Minibinder design against a phage tail assembly chaperone-like domain

An asparagine sits in the tight turn between two strands of the target, a phage tail assembly chaperone-like domain-containing protein. Aspartates precede it, and valines line the neighbouring strand surface. All structures and effects described here were computed and assessed at the modelled interface, and none was measured.

Target sequence: MATVSEAIQALDPNCQFVLYGEPTSAQSFDAAFRLVVGVDDNGTAILESDPKVWQHNGITWALVDRELTNLNNAEPLKLLREERNRRIAETDWWASSDLTMSAERKTYRQALRDITKTYSSLDDVVWPDKPN

Starting 70-residue minibinder: GKVKEDYADLPGMYFNSPALLIEMIAKKMERVKKAKDKEERERDIKILEMLLKVFARNFPEYVEEFLDNN

Modelled complex:
Amino acid sequence: MATVSEAIQALDPNCQFVLYGEPTSAQSFDAAFRLVVGVDDNGTAILESDPKVWQHNGITWALVDRELTNLNNAEPLKLLREERNRRIAETDWWASSDLTMSAERKTYRQALRDITKTYSSLDDVVWPDKPN
Amino acid sequence: GKVKEDYADLPGMYFNSPALLIEMIAKKMERVKKAKDKEERERDIKILEMLLKVFARNFPEYVEEFLDNN
């Protein structure tokens, strides 16, 4: 599962920040997030605490939350697509001529192409039955 | 508004480049050298140790360069 800090780093790769805990809402995010804007003469971080500053720069809970969903979905979908592609490739020799491929074989390959319309991970997928 | 961070949760700090962290380390080292109060010096040493651990964890590729320059 992706963390809020990972989502922030994906949204703004140049951001230096402090995150207190793991916020789950806009209110808790604004309480937990601080932008690092410098260092004082004693080596202490100087933090911006006004949410309007980082919101103006495109760091909002709405975008962070969306990025968490994107990150959480991306790896499972990548693995599902890789296995789907492997299964399609097993049947590439069927396509020596489109005029010779059976309806059952075309249906199987199309079901594989469409697999991510129904499933989002290898854990929940039900693969179509491979025809002869 | 701007505020200064109390180091209560230094592991919560995230850096995408070493420059700011190196500056924090260098300034904290100078503060330790100049410290007149024992408790302040001991606190600053603990903070410096944490900063060095964060640096080595996040930027291992820069450790040799940092040692050559500091």

The binder's first strand paired with the target around Ala45 and Leu47, its following loop ran along target Gln16 to Tyr20, and its first helix lay across target Val39 and the Asn42 turn. Each step made replacements in the best design so far and was compared with it.

The first step evaluated p.Lys2Ser with p.Asp9Trp. This binder was predicted to bind more weakly than the starting design. Strand residue Lys2 had covered target Val37 and Ile46 and formed a salt bridge with Glu48, while loop residue Asp9 had rested on target Tyr20. No reliable complex emerged, so the loss could not be assigned to the shortened side chain or the enlarged one.

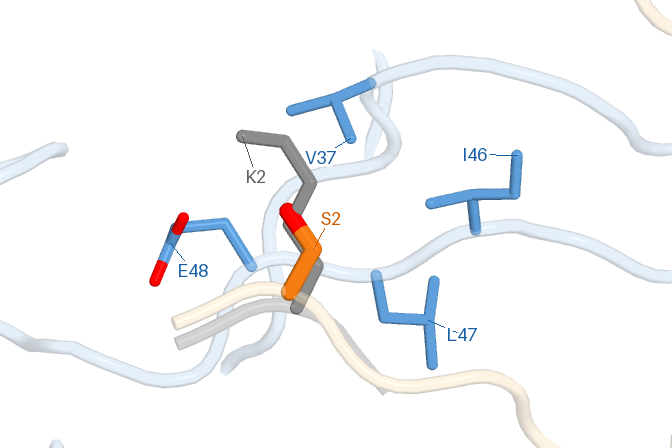
The site of p.Lys2Ser by target Val37, Ile46 and Glu48, with the old side chain gray, the new one orange and target residues blue. Dashes in these pictures mark polar contacts in a single prediction; the text follows the consensus of the predictions, so the two can differ.

Following p.Met13Gln, predicted affinity was maintained. The glutamine kept this loop position's contact with target Val18 and added a hydrogen bond to Tyr20. However, the loop lost backbone hydrogen bonds to target Phe17 and Leu19, which may have offset the gain. Methionine was retained.

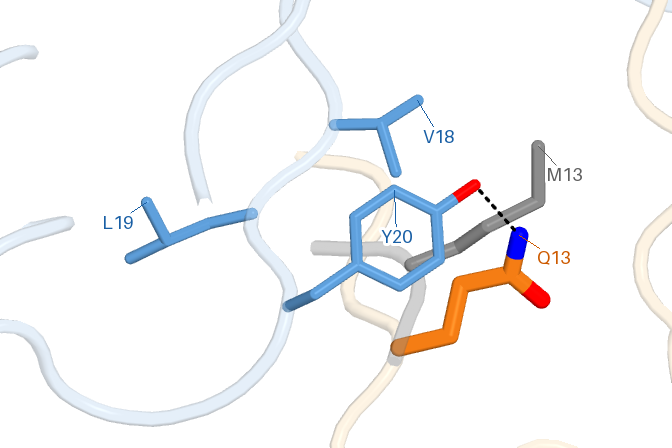
p.Met13Gln near target Val18 and Tyr20, with the old binder laid onto the new pose.

In terms of binding, p.Phe15Ile with p.Leu20Phe presumably left the binder on par with the starting design. Both positions stayed against target Gln16 and now reached Val36, and the ring at helix position 20 also touched target Gly38 while remaining on Val39. Broader hydrophobic contact brought no computed advantage, and neither replacement was kept.

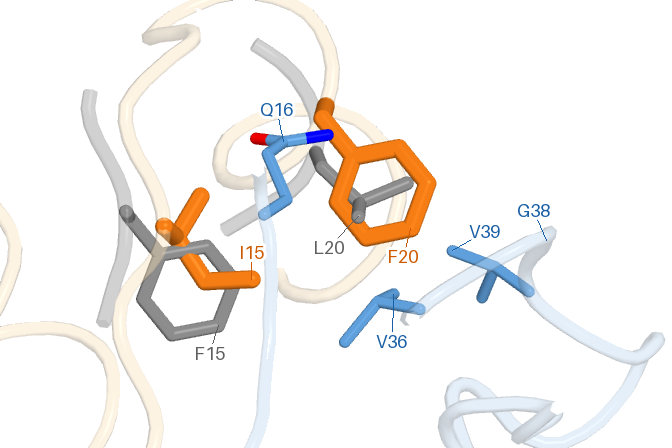
p.Leu20Phe and p.Phe15Ile with target Gln16, Val36, Gly38 and Val39.

p.Tyr14Trp weakened predicted binding. Tyr14, in the binder's loop, had lain against target Ser5 and Phe17, with its backbone hydrogen-bonded to that of Phe17. The variant could not be placed on the target with confidence, perhaps because the larger indole did not fit the space.

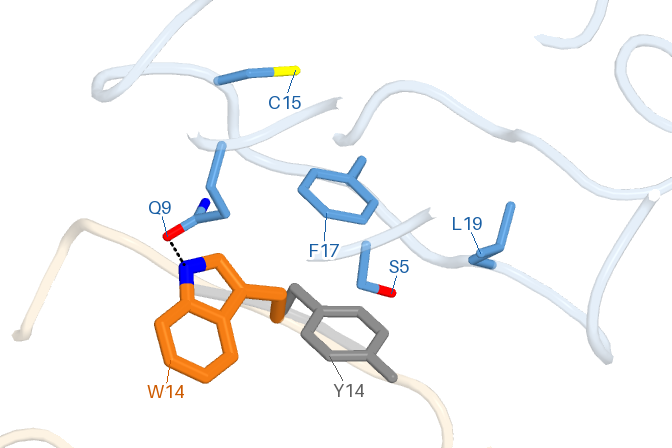
The site of p.Tyr14Trp near target Ser5, Gln9 and Phe17.

The next step evaluated p.Tyr14Pro. This binder was expected to bind more weakly, and its position on the target was uncertain. Proline removes both the aromatic ring and the backbone NH that strand-like pairing can use. Together with the tryptophan result, this suggested that the position depended on tyrosine's particular shape.

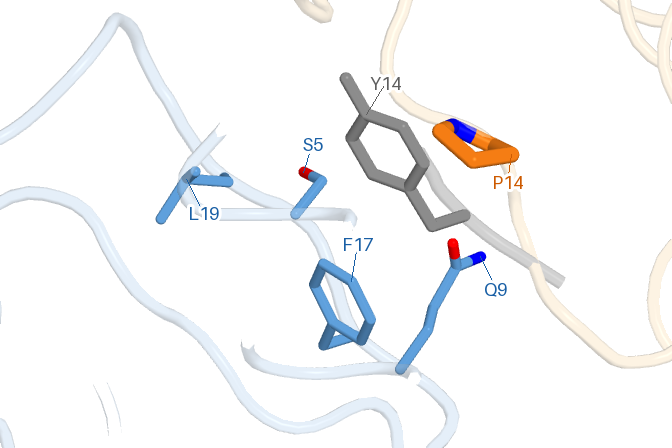
The site of p.Tyr14Pro near target Ser5, Phe17 and Leu19.

After p.Lys27Glu, predicted affinity decreased. From the helix, Lys27 had hydrogen-bonded to the backbone of target Asp40 and lain against Asp41 and Gly43. The model found no dependable binding arrangement for the variant. Repulsion is a likely reason, since the replacement put a negative charge beside the target's aspartates.

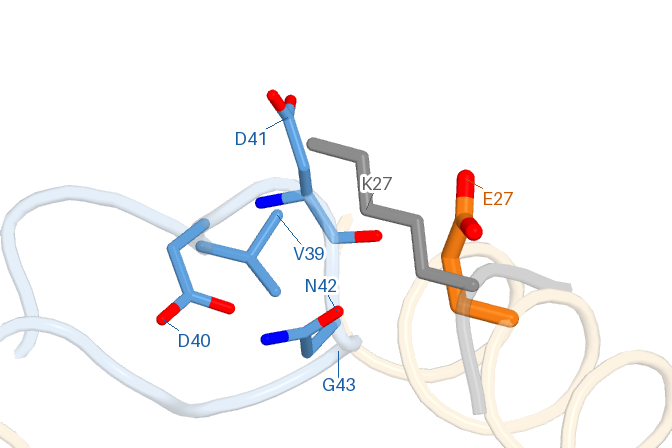
The site of p.Lys27Glu by target Asp40, Asp41 and Gly43.

The pair p.Glu23Leu and p.Lys28Arg made the binder far superior in predicted binding. Leu23 lay on target Val39 as the glutamate had, but offered a nonpolar surface and removed a negative charge from the helix facing the acidic turn. Arg28 kept the lysine's hydrogen bond to the backbone of target Asn42 and added one to Thr44, as its branched guanidinium allows. Either or both could have driven the gain, which came despite the loss of binder Lys2's salt bridge. Both were carried forward.

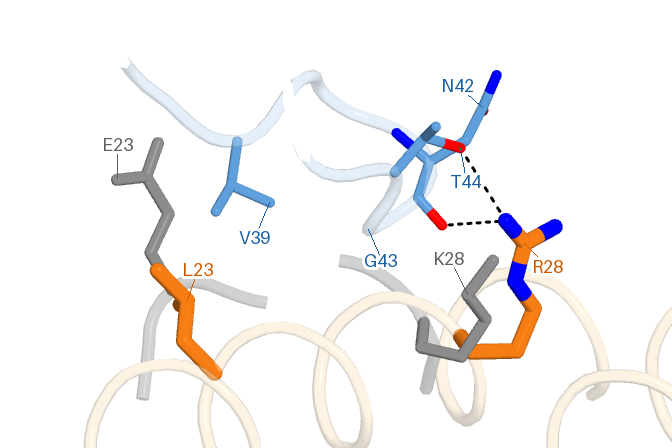
p.Lys28Arg and p.Glu23Leu with target Val39, Asn42 and Thr44.

Together, p.Gly1Ser and p.Asn16Ser weakened modelled binding. The backbone of the terminal Gly1 had hydrogen-bonded to target Glu48 and Ser49, whereas serine only grazed Leu47. In the best design so far, loop residue Asn16 hydrogen-bonded to target Gln9 and the backbone of Cys15 and Phe17. Ser16 bonded to the backbone of target Asn14 and to Gln16 instead. Either disturbance could explain the decline.

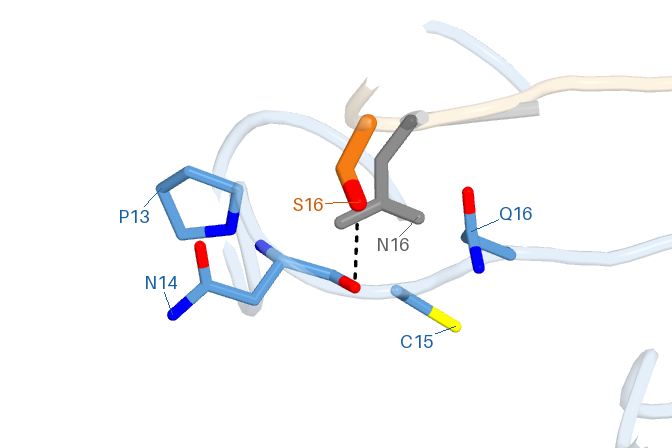
p.Asn16Ser near target Asn14, Cys15 and Gln16, with the old binder laid onto the new pose.

The following step evaluated p.Tyr7His with p.Arg28Glu. This binder was predicted to bind far more weakly, and no trustworthy complex was obtained. Loop residue Tyr7 and helix residue Arg28 had both hydrogen-bonded to target Thr44. Histidine has a shorter reach than tyrosine, and glutamate cannot donate arginine's hydrogen bonds, so the hold on that threonine may have suffered from both sides.

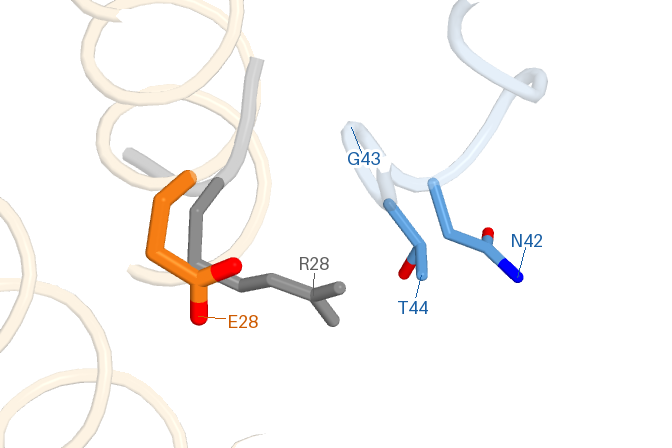
The site of p.Arg28Glu by target Asn42, Gly43 and Thr44.

With p.Asn16Ser and p.Leu20Arg, computed affinity fell sharply. Ser16 again gave up the bonds to target Gln9, Cys15 and Phe17. Arg20 exchanged leucine's contact with target Val36 for contacts with Val37 and Val39, and hydrogen-bonded to Gln16 and nearby backbone. Those bonds may not have repaid the cost of placing a charge among valines, though its effect was not isolated.

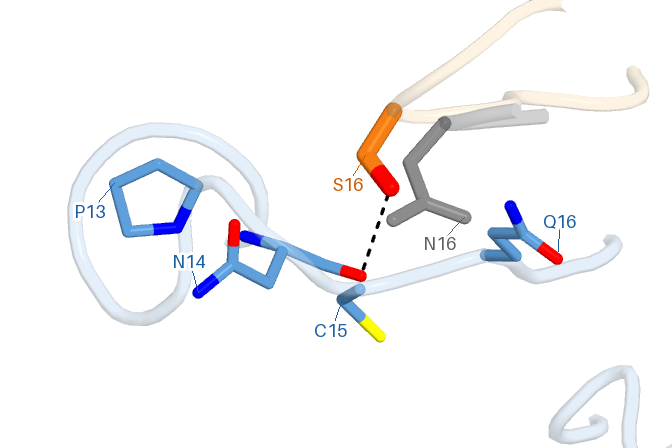
p.Asn16Ser near target Pro13 to Gln16, with the old binder laid onto the new pose.

p.Leu20Val presumably made the binder superior to the best design so far. Valine stayed on target Val36 and also touched Gln16, while farther along the helix Lys27 gained a salt bridge with target Asp41. The compact side chain may have let the helix settle more favourably than leucine or phenylalanine did. The replacement was kept.

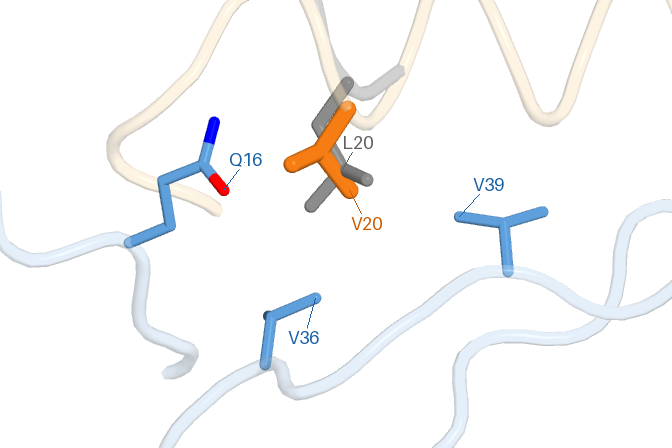
p.Leu20Val with target Gln16, Val36 and Val39.

p.Arg31Tyr greatly weakened predicted binding. At this helix position, tyrosine touched and hydrogen-bonded to target Asn42 just as arginine had, so the contacts did not explain the drop. Losing a positive charge near the acidic turn is one possible cause.

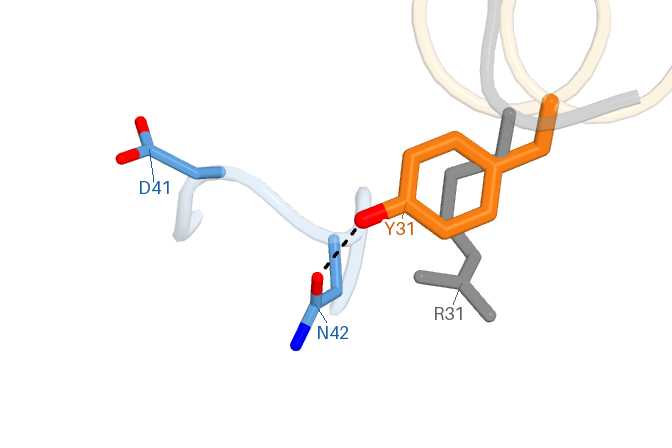
p.Arg31Tyr beside target Asp41 and Asn42.

Another step evaluated p.Val3Ile. This binder was expected to bind about as strongly as the best design so far. Isoleucine preserved the strand's backbone pairing and side-chain contact with target Leu47 and also reached Ser49. Both residues are β-branched and suit a strand, and the extra carbon apparently added little. Valine stayed.

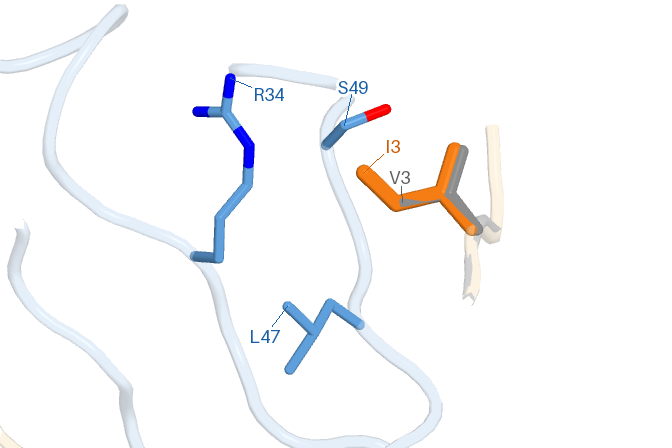
p.Val3Ile with target Leu47 and Ser49.

Following p.Glu5Leu and p.Arg31Lys, predicted affinity increased. Just past the binder's strand, Leu5 kept the backbone pairing with target Ala45. It gave up glutamate's side-chain hydrogen bond and its contact with Thr44, and lay across Ala45 and Leu47, a nonpolar patch suited to leucine. Lys31 lost the hydrogen bond to target Asn42 but kept the contact and the positive charge. Their separate contributions were unknown, and both were carried forward.

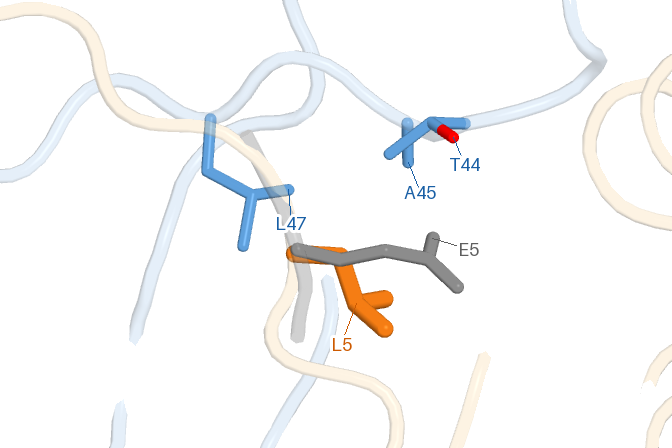
p.Glu5Leu with target Thr44, Ala45 and Leu47.

In terms of binding, p.Lys2Tyr presumably put the binder on par with the best design so far. The ring covered target Val37 and Ile46, as lysine's long chain had, and also touched Glu48. Covering that surface appeared to matter more than carrying a charge. Lysine was retained.

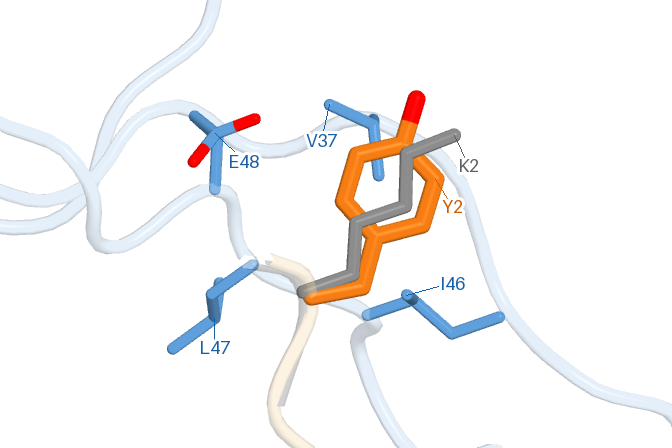
p.Lys2Tyr with target Val37, Ile46 and Glu48.

p.Leu5Ala with p.Asn16Ser weakened predicted binding. Alanine still touched target Ala45 and Leu47, though it offered less surface to bury. Serine this time kept the backbone bonds to target Cys15 and Phe17, but lost the hydrogen bond to Gln9, which binder Tyr14 picked up. Either shortened side chain could have been responsible.

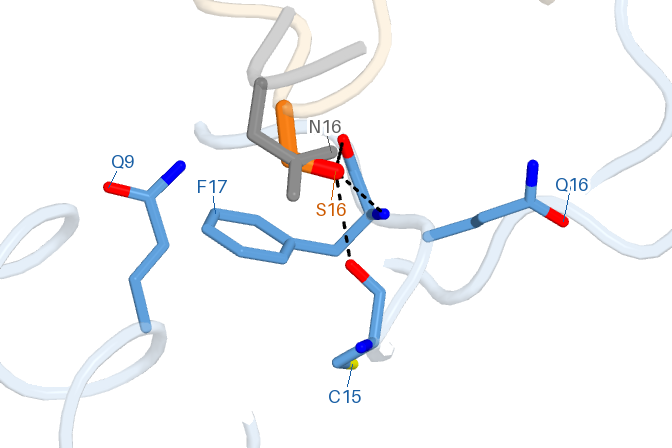
p.Asn16Ser with target Gln9, Cys15, Gln16 and Phe17.

A further step evaluated p.Met13His with p.Arg28Gln. This binder was predicted to bind far more weakly, and its placement on the target was unresolved. Met13 had rested on target Val18, and Arg28 had linked target Asn42 and Thr44. Glutamine is shorter than arginine and uncharged, so it may have failed to span them, but the rigid histidine ring could also have disturbed the loop.

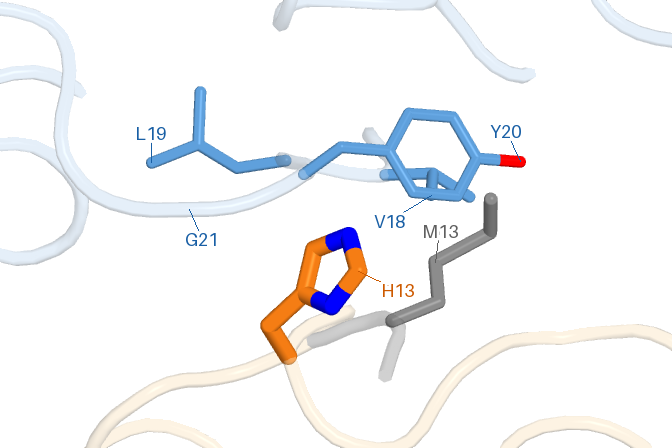
The site of p.Met13His by target Val18, Leu19 and Tyr20.

The best design overall carried p.Glu5Leu, p.Leu20Val, p.Glu23Leu, p.Lys28Arg and p.Arg31Lys. It was predicted to bind far more strongly than the starting design, and its interface was modelled with confidence.

Final sequence: GKVKLDYADLPGMYFNSPAVLILMIAKRMEKVKKAKDKEERERDIKILEMLLKVFARNFPEYVEEFLDNN

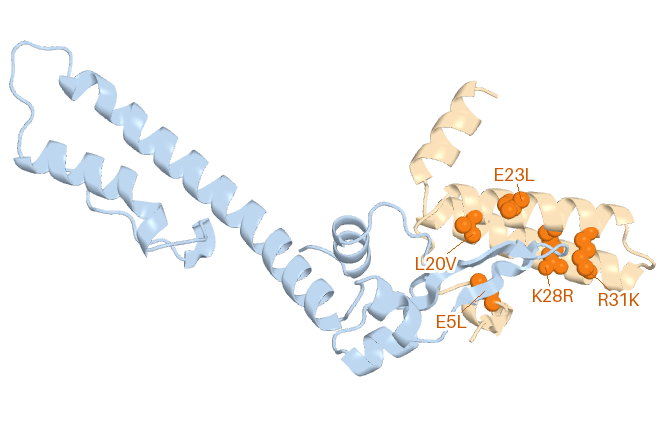
The final complex, with the target pale blue, the binder pale orange and side chains that differ from the start as orange spheres.

For this target, the predictions favoured long, positively charged side chains facing the turn from Asp40 to Thr44: lysine at binder position 27, arginine at 28, and lysine or arginine at 31. They favoured aliphatic residues over the nonpolar patches, with a compact valine at 20 against target Val36, leucine at 23 against Val39 and leucine at 5 against Ala45 and Leu47, although the leucines were each introduced alongside another replacement.

The modelled interface also rested on backbone pairing through binder positions 1, 3 and 5, on Tyr7 at target Thr44, on Tyr14 at target Ser5 and Phe17, and on Asn16 reaching target Gln9. There was some latitude for tyrosine at 2, isoleucine at 3 and glutamine at 13. The predictions argued against glutamate at 27, tyrosine at 31, and tryptophan or proline at 14. On the evidence of paired replacements only, they also disfavoured serine at 16, arginine at 20, and glutamate or glutamine at 28.